The target is a DUF2493 domain-containing protein from Actinomycetes, possibly one domain of a longer chain. Its binding site spans helices, strands and loops, combining exposed backbone, small nonpolar patches and charged side chains. Every structure and outcome described here is a computational prediction, not a measurement.

Target sequence: MTTPRVLVTGSRTWTDTTVIRDALAKIWQWRPDTVLVTGACPRGADRLAEECWTHWGGQIEQWLADWDRHGRAAGFRRNEHMVAAGADYCLAFIHDNSRGATHCAQAAQRAGIHTVIHRNCHSSTTKD

The starting binder is a nanobody: EVQLVESGGGLVQAGGSLRLSCVASGITISNLILAWYRQPPGNERDWVATINGERTFYADSVKGRFTVSRDNAKNTLYLQMNSLEPEDTATYYCWDIKNDIWGQGTLVTVSS

Structure prediction before any mutation:
Amino acid sequence: MTTPRVLVTGSRTWTDTTVIRDALAKIWQWRPDTVLVTGACPRGADRLAEECWTHWGGQIEQWLADWDRHGRAAGFRRNEHMVAAGADYCLAFIHDNSRGATHCAQAAQRAGIHTVIHRNCHSSTTKD
Amino acid sequence: EVQLVESGGGLVQAGGSLRLSCVASGITISNLILAWYRQPPGNERDWVATINGERTFYADSVKGRFTVSRDNAKNTLYLQMNSLEPEDTATYYCWDIKNDIWGQGTLVTVSS
């Protein structure tokens, strides 16, 4: 069986590291050689997932948005390109109604990619 | 200069087969993530298939009928299309996803 690809998408405002780690642990137990594919967002779900996967020694494939070329549409175009590159699974971590994460998860579903959506609502606000 | 040039399109009867080619120049295809898209007359481009390393991915509408492959020695991407249906009529494009480079397209017409 060839190397699996797991697409991660999620809100820039996602902070629940435990949900991400638990989801990734299932992928790691199945196939630790999986390439984790992210949108390279410097915060939120992408950052947390990359930190976890890298800590375990996993491989990351990043897809950067071209803001200079596409302006406000850059994130959506990057999502379309990332999904078009193919994946076995998509893990989505959506806080409230994040437009970017929702768009990417929907694109994955239209492409026939098995997509697992984790949601975090306003009433789940993190407290210290 | 990087170019992708499709060929192999034409008129074919329903149930028939065609093989499309996409020849790359100015870049080596072995490490590229390459896709086939198609644009039916009067419609938007639809994803058909992707080849990424040794992995291949297909739209549900073409699974079992179409096969994407590449020949690194010829620097060429292929789409083998079998059991063609009139609904497969479209202009077919190859796409280098990472570099965002499209070919010019090759027309496939499937007659009933």
């Amino acid at each position: 069986m060839t190397t699996p690809r797991v697409l991660v998408t999620g809100s820039r405002t996602w902070t629940d590291t435990t949900v991400i780690r638990d989801a990734l642990a299932k992928i790691w137990q199945w196939r630790p050689d999986t390439v984790l594919v992210t949108g390279a967002c410097p915060r939120g779900a992408d950052r947390l997932a990359e930190e976890c996967w890298t800590h375990w020694g996993g491989q990351i494939e990043q897809w950067l948005a071209d803001w200079d070329r596409h302006g406000r549409a850059a994130g959506f175009r990057r999502n379309e390109h990332m999904v078009a590159a193919g994946a076995d699974y998509c893990l989505a971590f959506i806080h409230d109604n994040s437009r970017g994460a929702t768009h990417c998860a929907q694109a994955a579903q239209r492409a026939g990619i098995h997509t697992v959506i984790h949601r975090n609502c306003h009433s789940s606000t993190t407290k210290d | 200069e990087v170019q992708l040039v499709e060929s192999g399109g034409g008129l074919v009867q329903a149930g028939g087969s065609l093989r499309l080619s996409c020849v790359a120049s100015g870049i080596t295809i072995s490490n590229l993530i390459l896709a086939w898209y198609r644009q039916p007359p009067g419609n938007e481009r639809d994803w058909v298939a992707t080849i990424n390393g040794e992995r291949t991915f297909y739209a549900d509408s073409v699974k079992g009928r179409f096969t994407v492959s590449r020949d690194n020695a010829k620097n060429t991407l292929y789409l083998q299309m079998n059991s063609l249906e009139p609904e497969d009529t479209a202009t077919y494009y190859c796409w280098d996803i990472k570099n965002d480079i499209w070919g010019q397209g090759t027309l496939v017409t499937v007659s009933s």

Residues are numbered sequentially along each chain, without an antibody numbering scheme. Each mutant is made from the incumbent, the best binder so far, and compared with it.

At the start, the binder's CDR2 loop meets the target's N-terminus and its A84 to D88 stretch, while CDR3 lies against target W63, R77, H81 and A84. Binder I33 in CDR1 rests on target W63 and A85, and framework W47 on target A111.

What does R55->F do in CDR2?

Result: It is predicted to destabilize the complex greatly. Binder R55 packs on target T2, hydrogen-bonds to the T3 backbone and forms a salt bridge with D88. Phenylalanine's side chain can make neither polar interaction, and the mutant has no reliable pose.

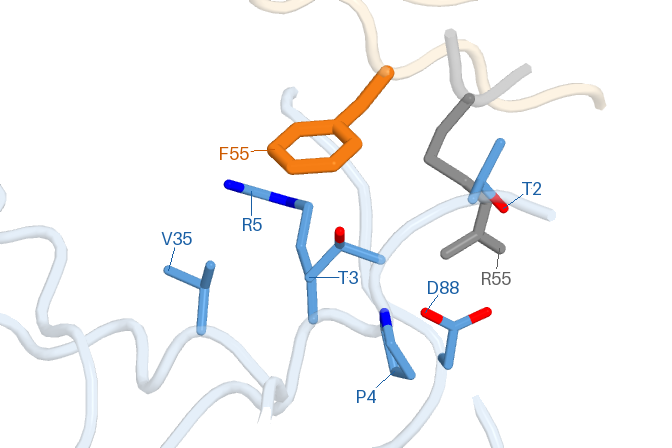
R55->F beside target T2, T3 and D88, with the old side chain gray, the new one orange and target residues blue. The close-ups each come from a single predicted structure, whose polar contacts are dashed; a bond that most other predictions lack is treated as absent in the text.

How does N52->Y, also in CDR2, fare?

Result: The mutant is predicted to bind far more weakly. Binder N52 hydrogen-bonds to the backbone of target A85, and a bulky ring probably cannot reproduce that short-range bond. No dependable complex emerges.

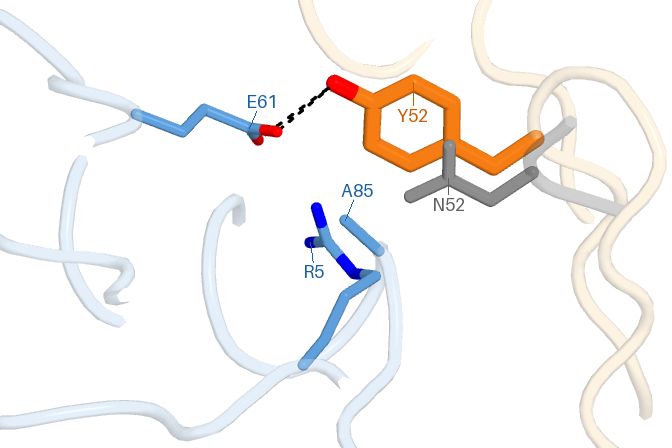
N52->Y near target R5, E61 and A85.

What follows from I97->T in CDR3?

Result: Predicted affinity decreases sharply. Binder I97 nestles against target W63, H81 and A84. Threonine is smaller and more polar, so it may cover this patch poorly, though its placement is uncertain.

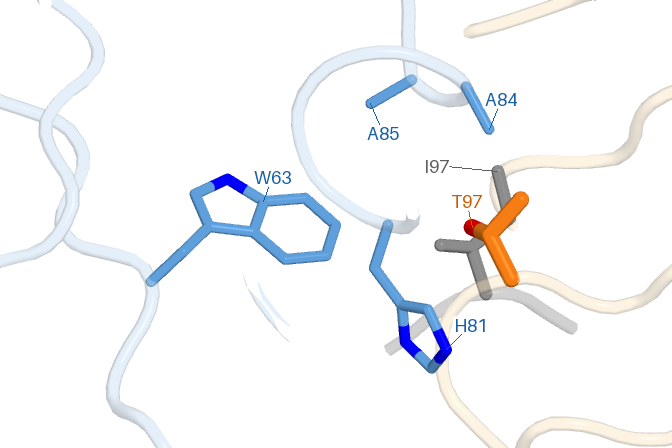
I97->T with target W63, H81, A84 and A85.

What about N52->Q?

Result: It comes out far behind in the prediction, with no trustworthy pose. Glutamine keeps the amide but adds a carbon, suggesting that the bond to target A85 depends on reach as well as chemistry.

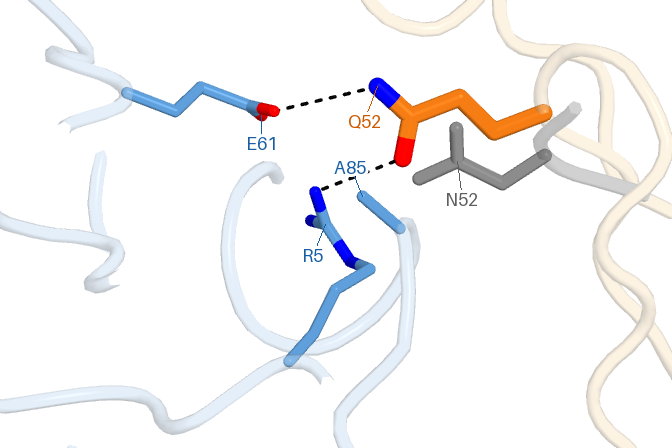
N52->Q near target R5, E61 and A85.

How does the CDR2 pair N52->Y + E54->S compare?

Result: It is predicted to bind much more weakly, and the pose is unresolved. Binder E54 has no stable target contact, and replacing it fails to rescue the tyrosine that already fared badly alone.

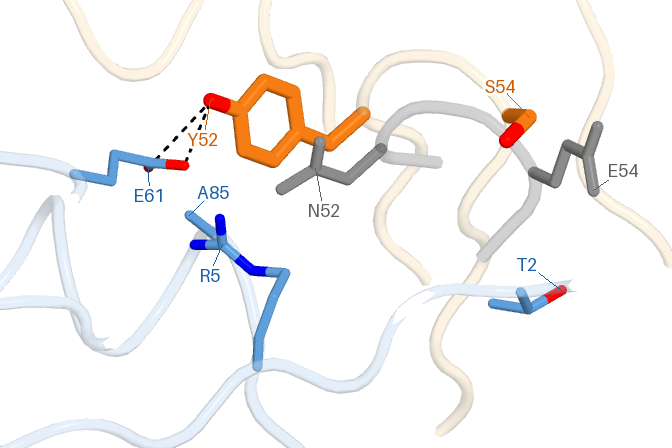
N52->Y + E54->S with target T2, R5, E61 and A85.

What is the effect of W95->L in CDR3?

Result: It is predicted to stabilize the complex and becomes the incumbent. Binder W95 rests on target H81, whereas leucine makes no lasting contact. However, binder N99 gains a backbone hydrogen bond to target R69. Removing the large ring may let CDR3 settle differently against the target.

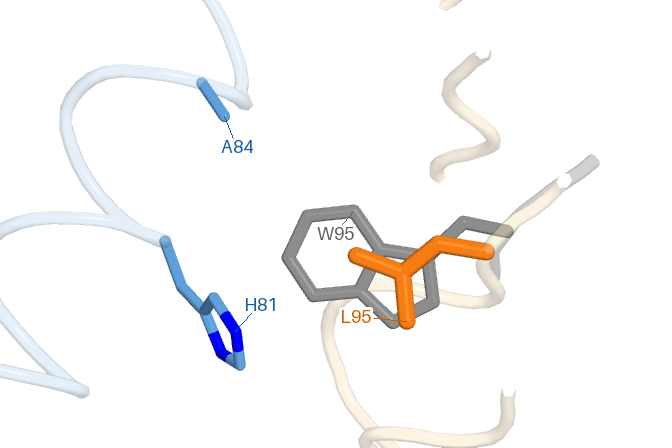
W95->L beside target H81 and A84.

What happens with N31->S + K98->R?

Result: Predicted affinity increases, and both mutations are kept. Binder position 31, in CDR1, has no persistent contact before or after. In CDR3, K98 only packs on target W63, while arginine also forms a salt bridge with target E61 and a hydrogen bond to the Q62 backbone. Its long, branched, charged tip plausibly explains the gain, although neither mutation is tested alone.

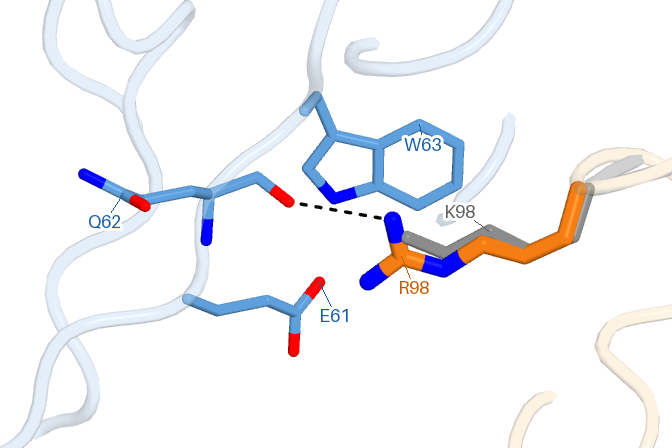
K98->R with target E61, Q62 and W63.

Where does N52->M land?

Result: It lands far behind in the prediction, without a settled pose. Methionine is flexible, but has no hydrogen-bond donor to offer the backbone of target A85.

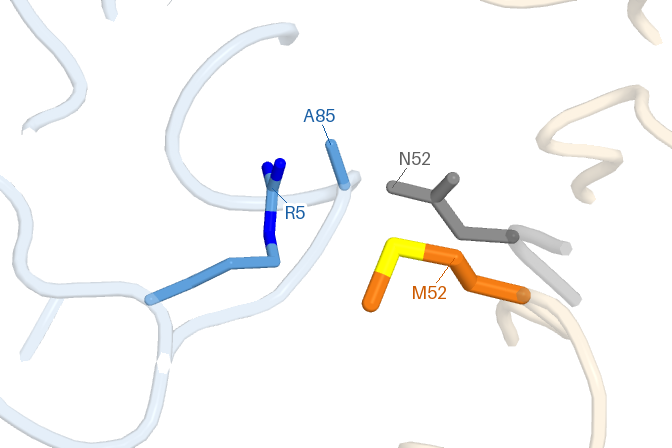
N52->M near target R5 and A85.

What does D100->H do in CDR3?

Result: A large destabilization is predicted, and the binder cannot be placed reliably. Binder D100 forms a salt bridge with target R77, hydrogen-bonds to H70, packs on R69 and H81, and makes a backbone hydrogen bond with R69. Histidine removes the negative charge that probably suits this basic cluster.

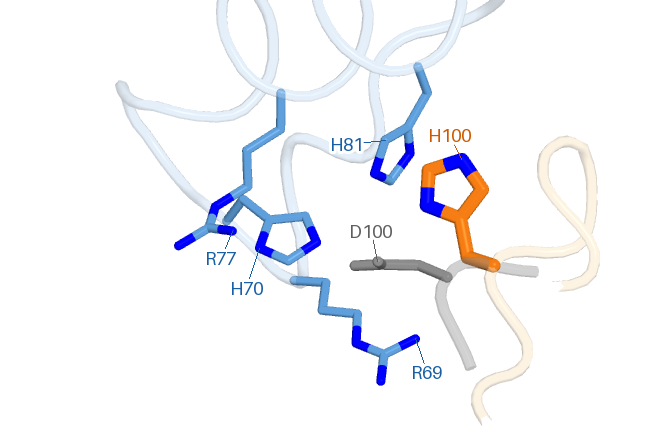
D100->H among target R69, H70, R77 and H81.

How does T50->S in CDR2 perform?

Result: The mutant is predicted to bind more tightly and takes over as incumbent. Serine keeps threonine's hydrogen bond to the backbone of target A84 but gives up packing on A84 and A85. The hydroxyl seems to be what matters, though the contacts do not explain the gain.

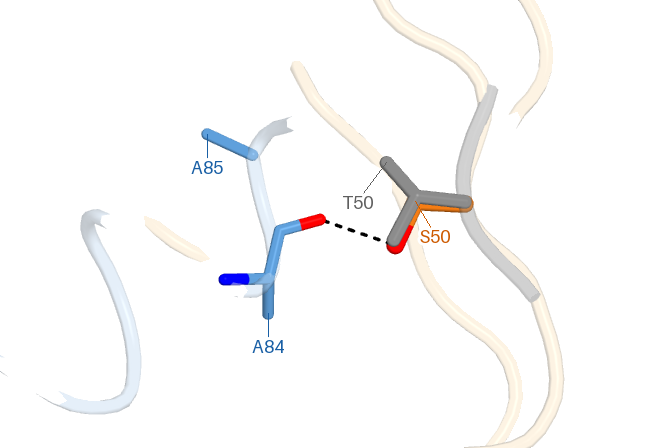
T50->S beside target A84 and A85.

What comes of F57->W + R98->H?

Result: Predicted affinity decreases steeply. In CDR2, binder F57 lies on target G86 and A87, while tryptophan keeps only G86. Binder H98 loses arginine's bond to the target Q62 backbone and merely grazes W63. Both positions lose contacts, so either could be responsible.

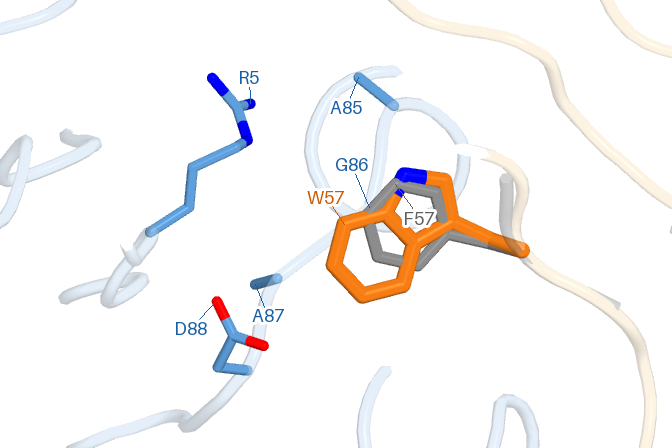
F57->W with target A85, G86, A87 and D88.

How does S50->T + D100->E turn out?

Result: The pair comes out ahead in the prediction and is carried forward. Binder T50 regains packing on target A85. Binder E100 retains aspartate's contacts with target H70, R77 and H81, and adds a salt bridge, packing and a backbone hydrogen bond with R69. The longer acid apparently reaches both arginines.

Only D100->E separates this design from the earlier incumbent with T50, which supports a benefit from glutamate. The effect of restoring threonine is not isolated.

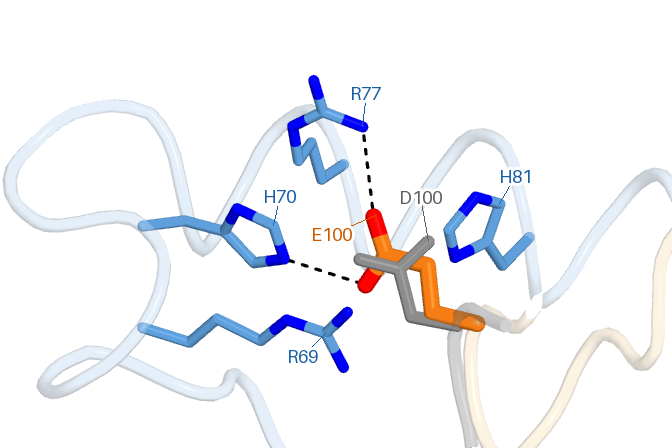
D100->E among target R69, H70, R77 and H81.

What does R55->H + R98->Q bring?

Result: Much weaker binding is predicted. Binder H55 keeps the contacts with target T2 and T3 and adds packing on R5, but loses the D88 salt bridge. Binder Q98 still packs on target W63 but lets go of E61 and Q62, and binder W47 loses its packing on target A84. Losing two salt bridges is a likely cause, though their shares cannot be separated.

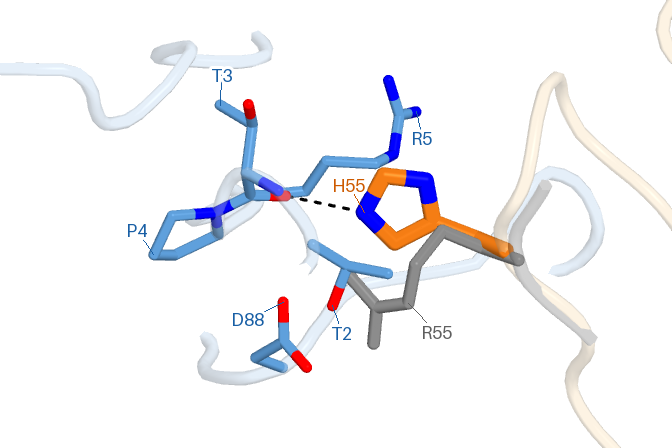
R55->H with target T2, T3, R5 and D88.

And R98->L?

Result: It is predicted to destabilize the complex severely, leaving no credible pose. Leucine could in principle pack on target W63, but its side chain offers nothing to E61 or the Q62 backbone.

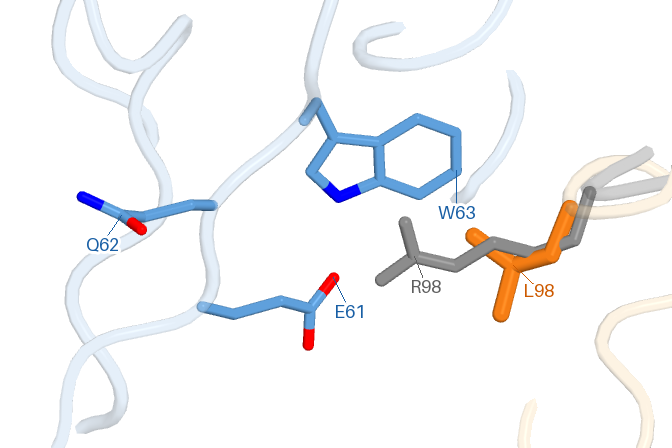
R98->L with target E61, Q62 and W63.

How does E100->Y compare?

Result: The mutant falls far behind in the prediction. Tyrosine packs on target H70 and H81, but glutamate's hydrogen bonds and its salt bridges with target R69 and R77 disappear. As with histidine, a ring seems a poor substitute for negative charge.

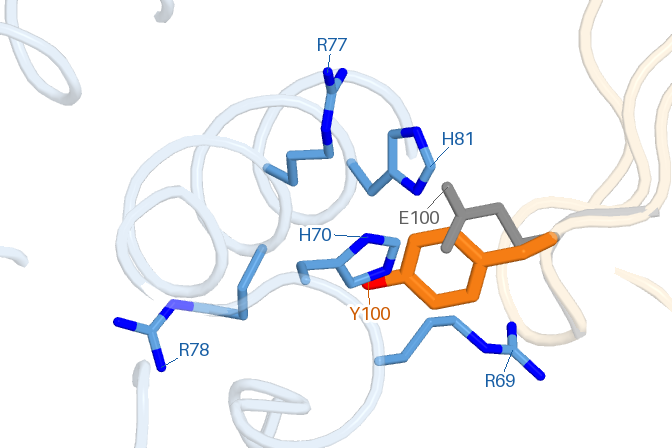
E100->Y among target R69, H70, R77 and H81.

What is the outcome of T50->K?

Result: Predicted affinity decreases greatly, and no clear binding mode remains. Threonine and serine both hold a hydroxyl close to the backbone of target A84. A long, charged lysine probably does not fit there.

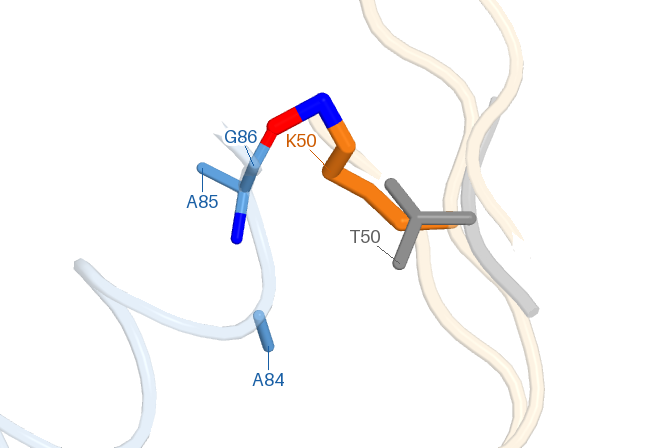
T50->K beside target A84, A85 and G86.

What does I97->F change?

Result: The mutant is predicted to bind far more weakly. Phenylalanine keeps the packing on target W63, H81 and A84 and even adds A85, so the contacts alone do not explain the loss. Together with the threonine mutant, it suggests that isoleucine's size and shape matter.

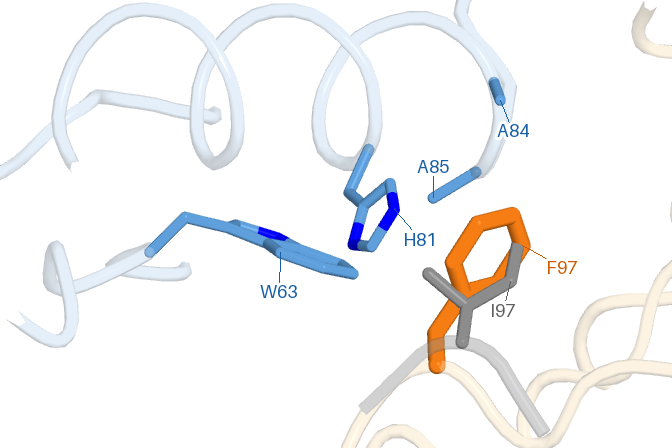
I97->F with target W63, H81, A84 and A85.

How does N52->I fare?

Result: It is predicted to destabilize the complex substantially. Isoleucine trades the hydrogen bond to target A85 for packing on R5, and binder R98 loses its salt bridge with target E61. Asparagine may therefore help align the wider interface.

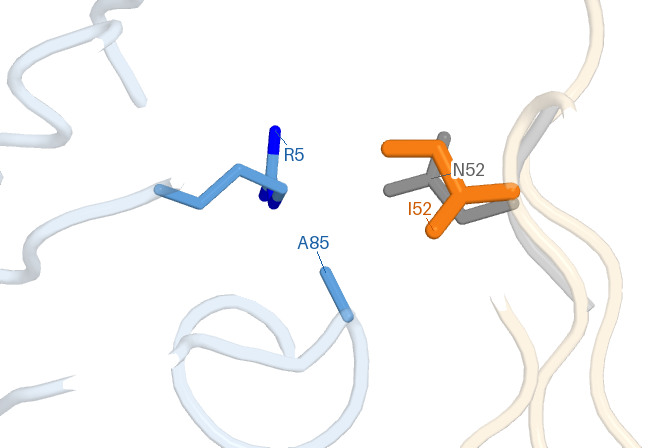
N52->I near target R5 and A85.

What does R98->H do alone?

Result: It comes out far behind in the prediction. Histidine packs on target W63 but makes neither of arginine's bonds to E61 and Q62, and binder W47 again loses target A84. This mutation could thus account for the earlier setback with F57->W, leaving tryptophan's own effect unknown.

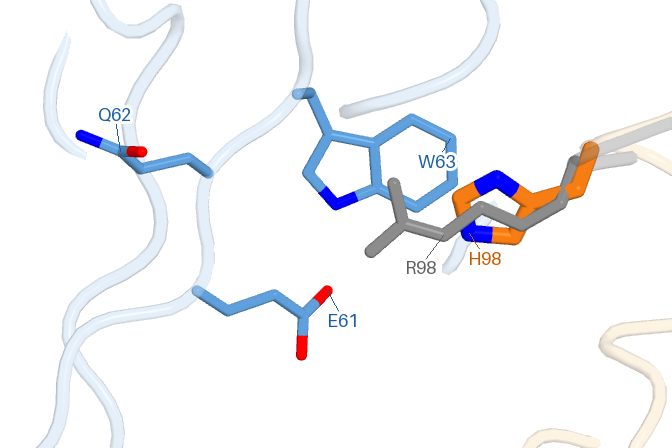
R98->H with target E61, Q62 and W63.

The best design overall carries N31->S + W95->L + K98->R + D100->E. It is predicted to bind far more tightly than the starting nanobody, with a confidently modelled interface.

Final sequence: EVQLVESGGGLVQAGGSLRLSCVASGITISSLILAWYRQPPGNERDWVATINGERTFYADSVKGRFTVSRDNAKNTLYLQMNSLEPEDTATYYCLDIRNEIWGQGTLVTVSS

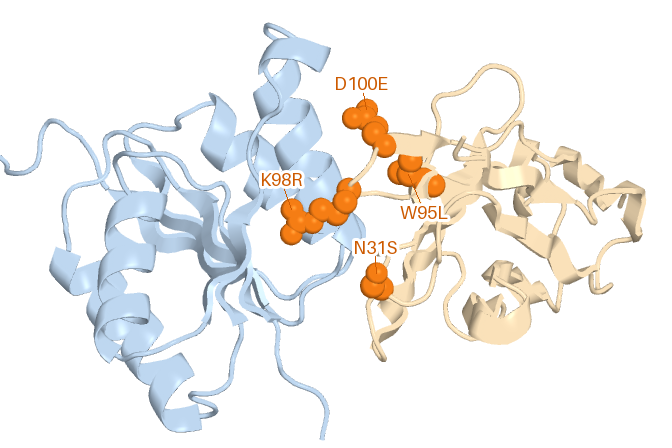
The final complex, with the target pale blue, the binder pale orange and side chains that differ from the start as orange spheres.

For this target, the predictions favor a binder with three well-placed charges: R55 facing target D88, R98 reaching target E61 and the Q62 backbone, and an acid at 100, preferably glutamate, between target R69 and R77. They also favor short polar side chains against the target's backbone, with serine or threonine at binder position 50 for A84 and asparagine at 52 for A85.

Around these anchors, the favored binder keeps I97 against target W63, H81 and A84, and has leucine rather than tryptophan at 95. Binder I33, W47 and F57 supply further packing, though none is varied alone.

The predictions argue against removing the three charges, replacing binder N52 with longer or nonpolar residues, putting lysine at 50, or swapping I97 for a smaller polar or larger aromatic side chain. In these models, extra packing does not make up for a lost salt bridge or backbone hydrogen bond.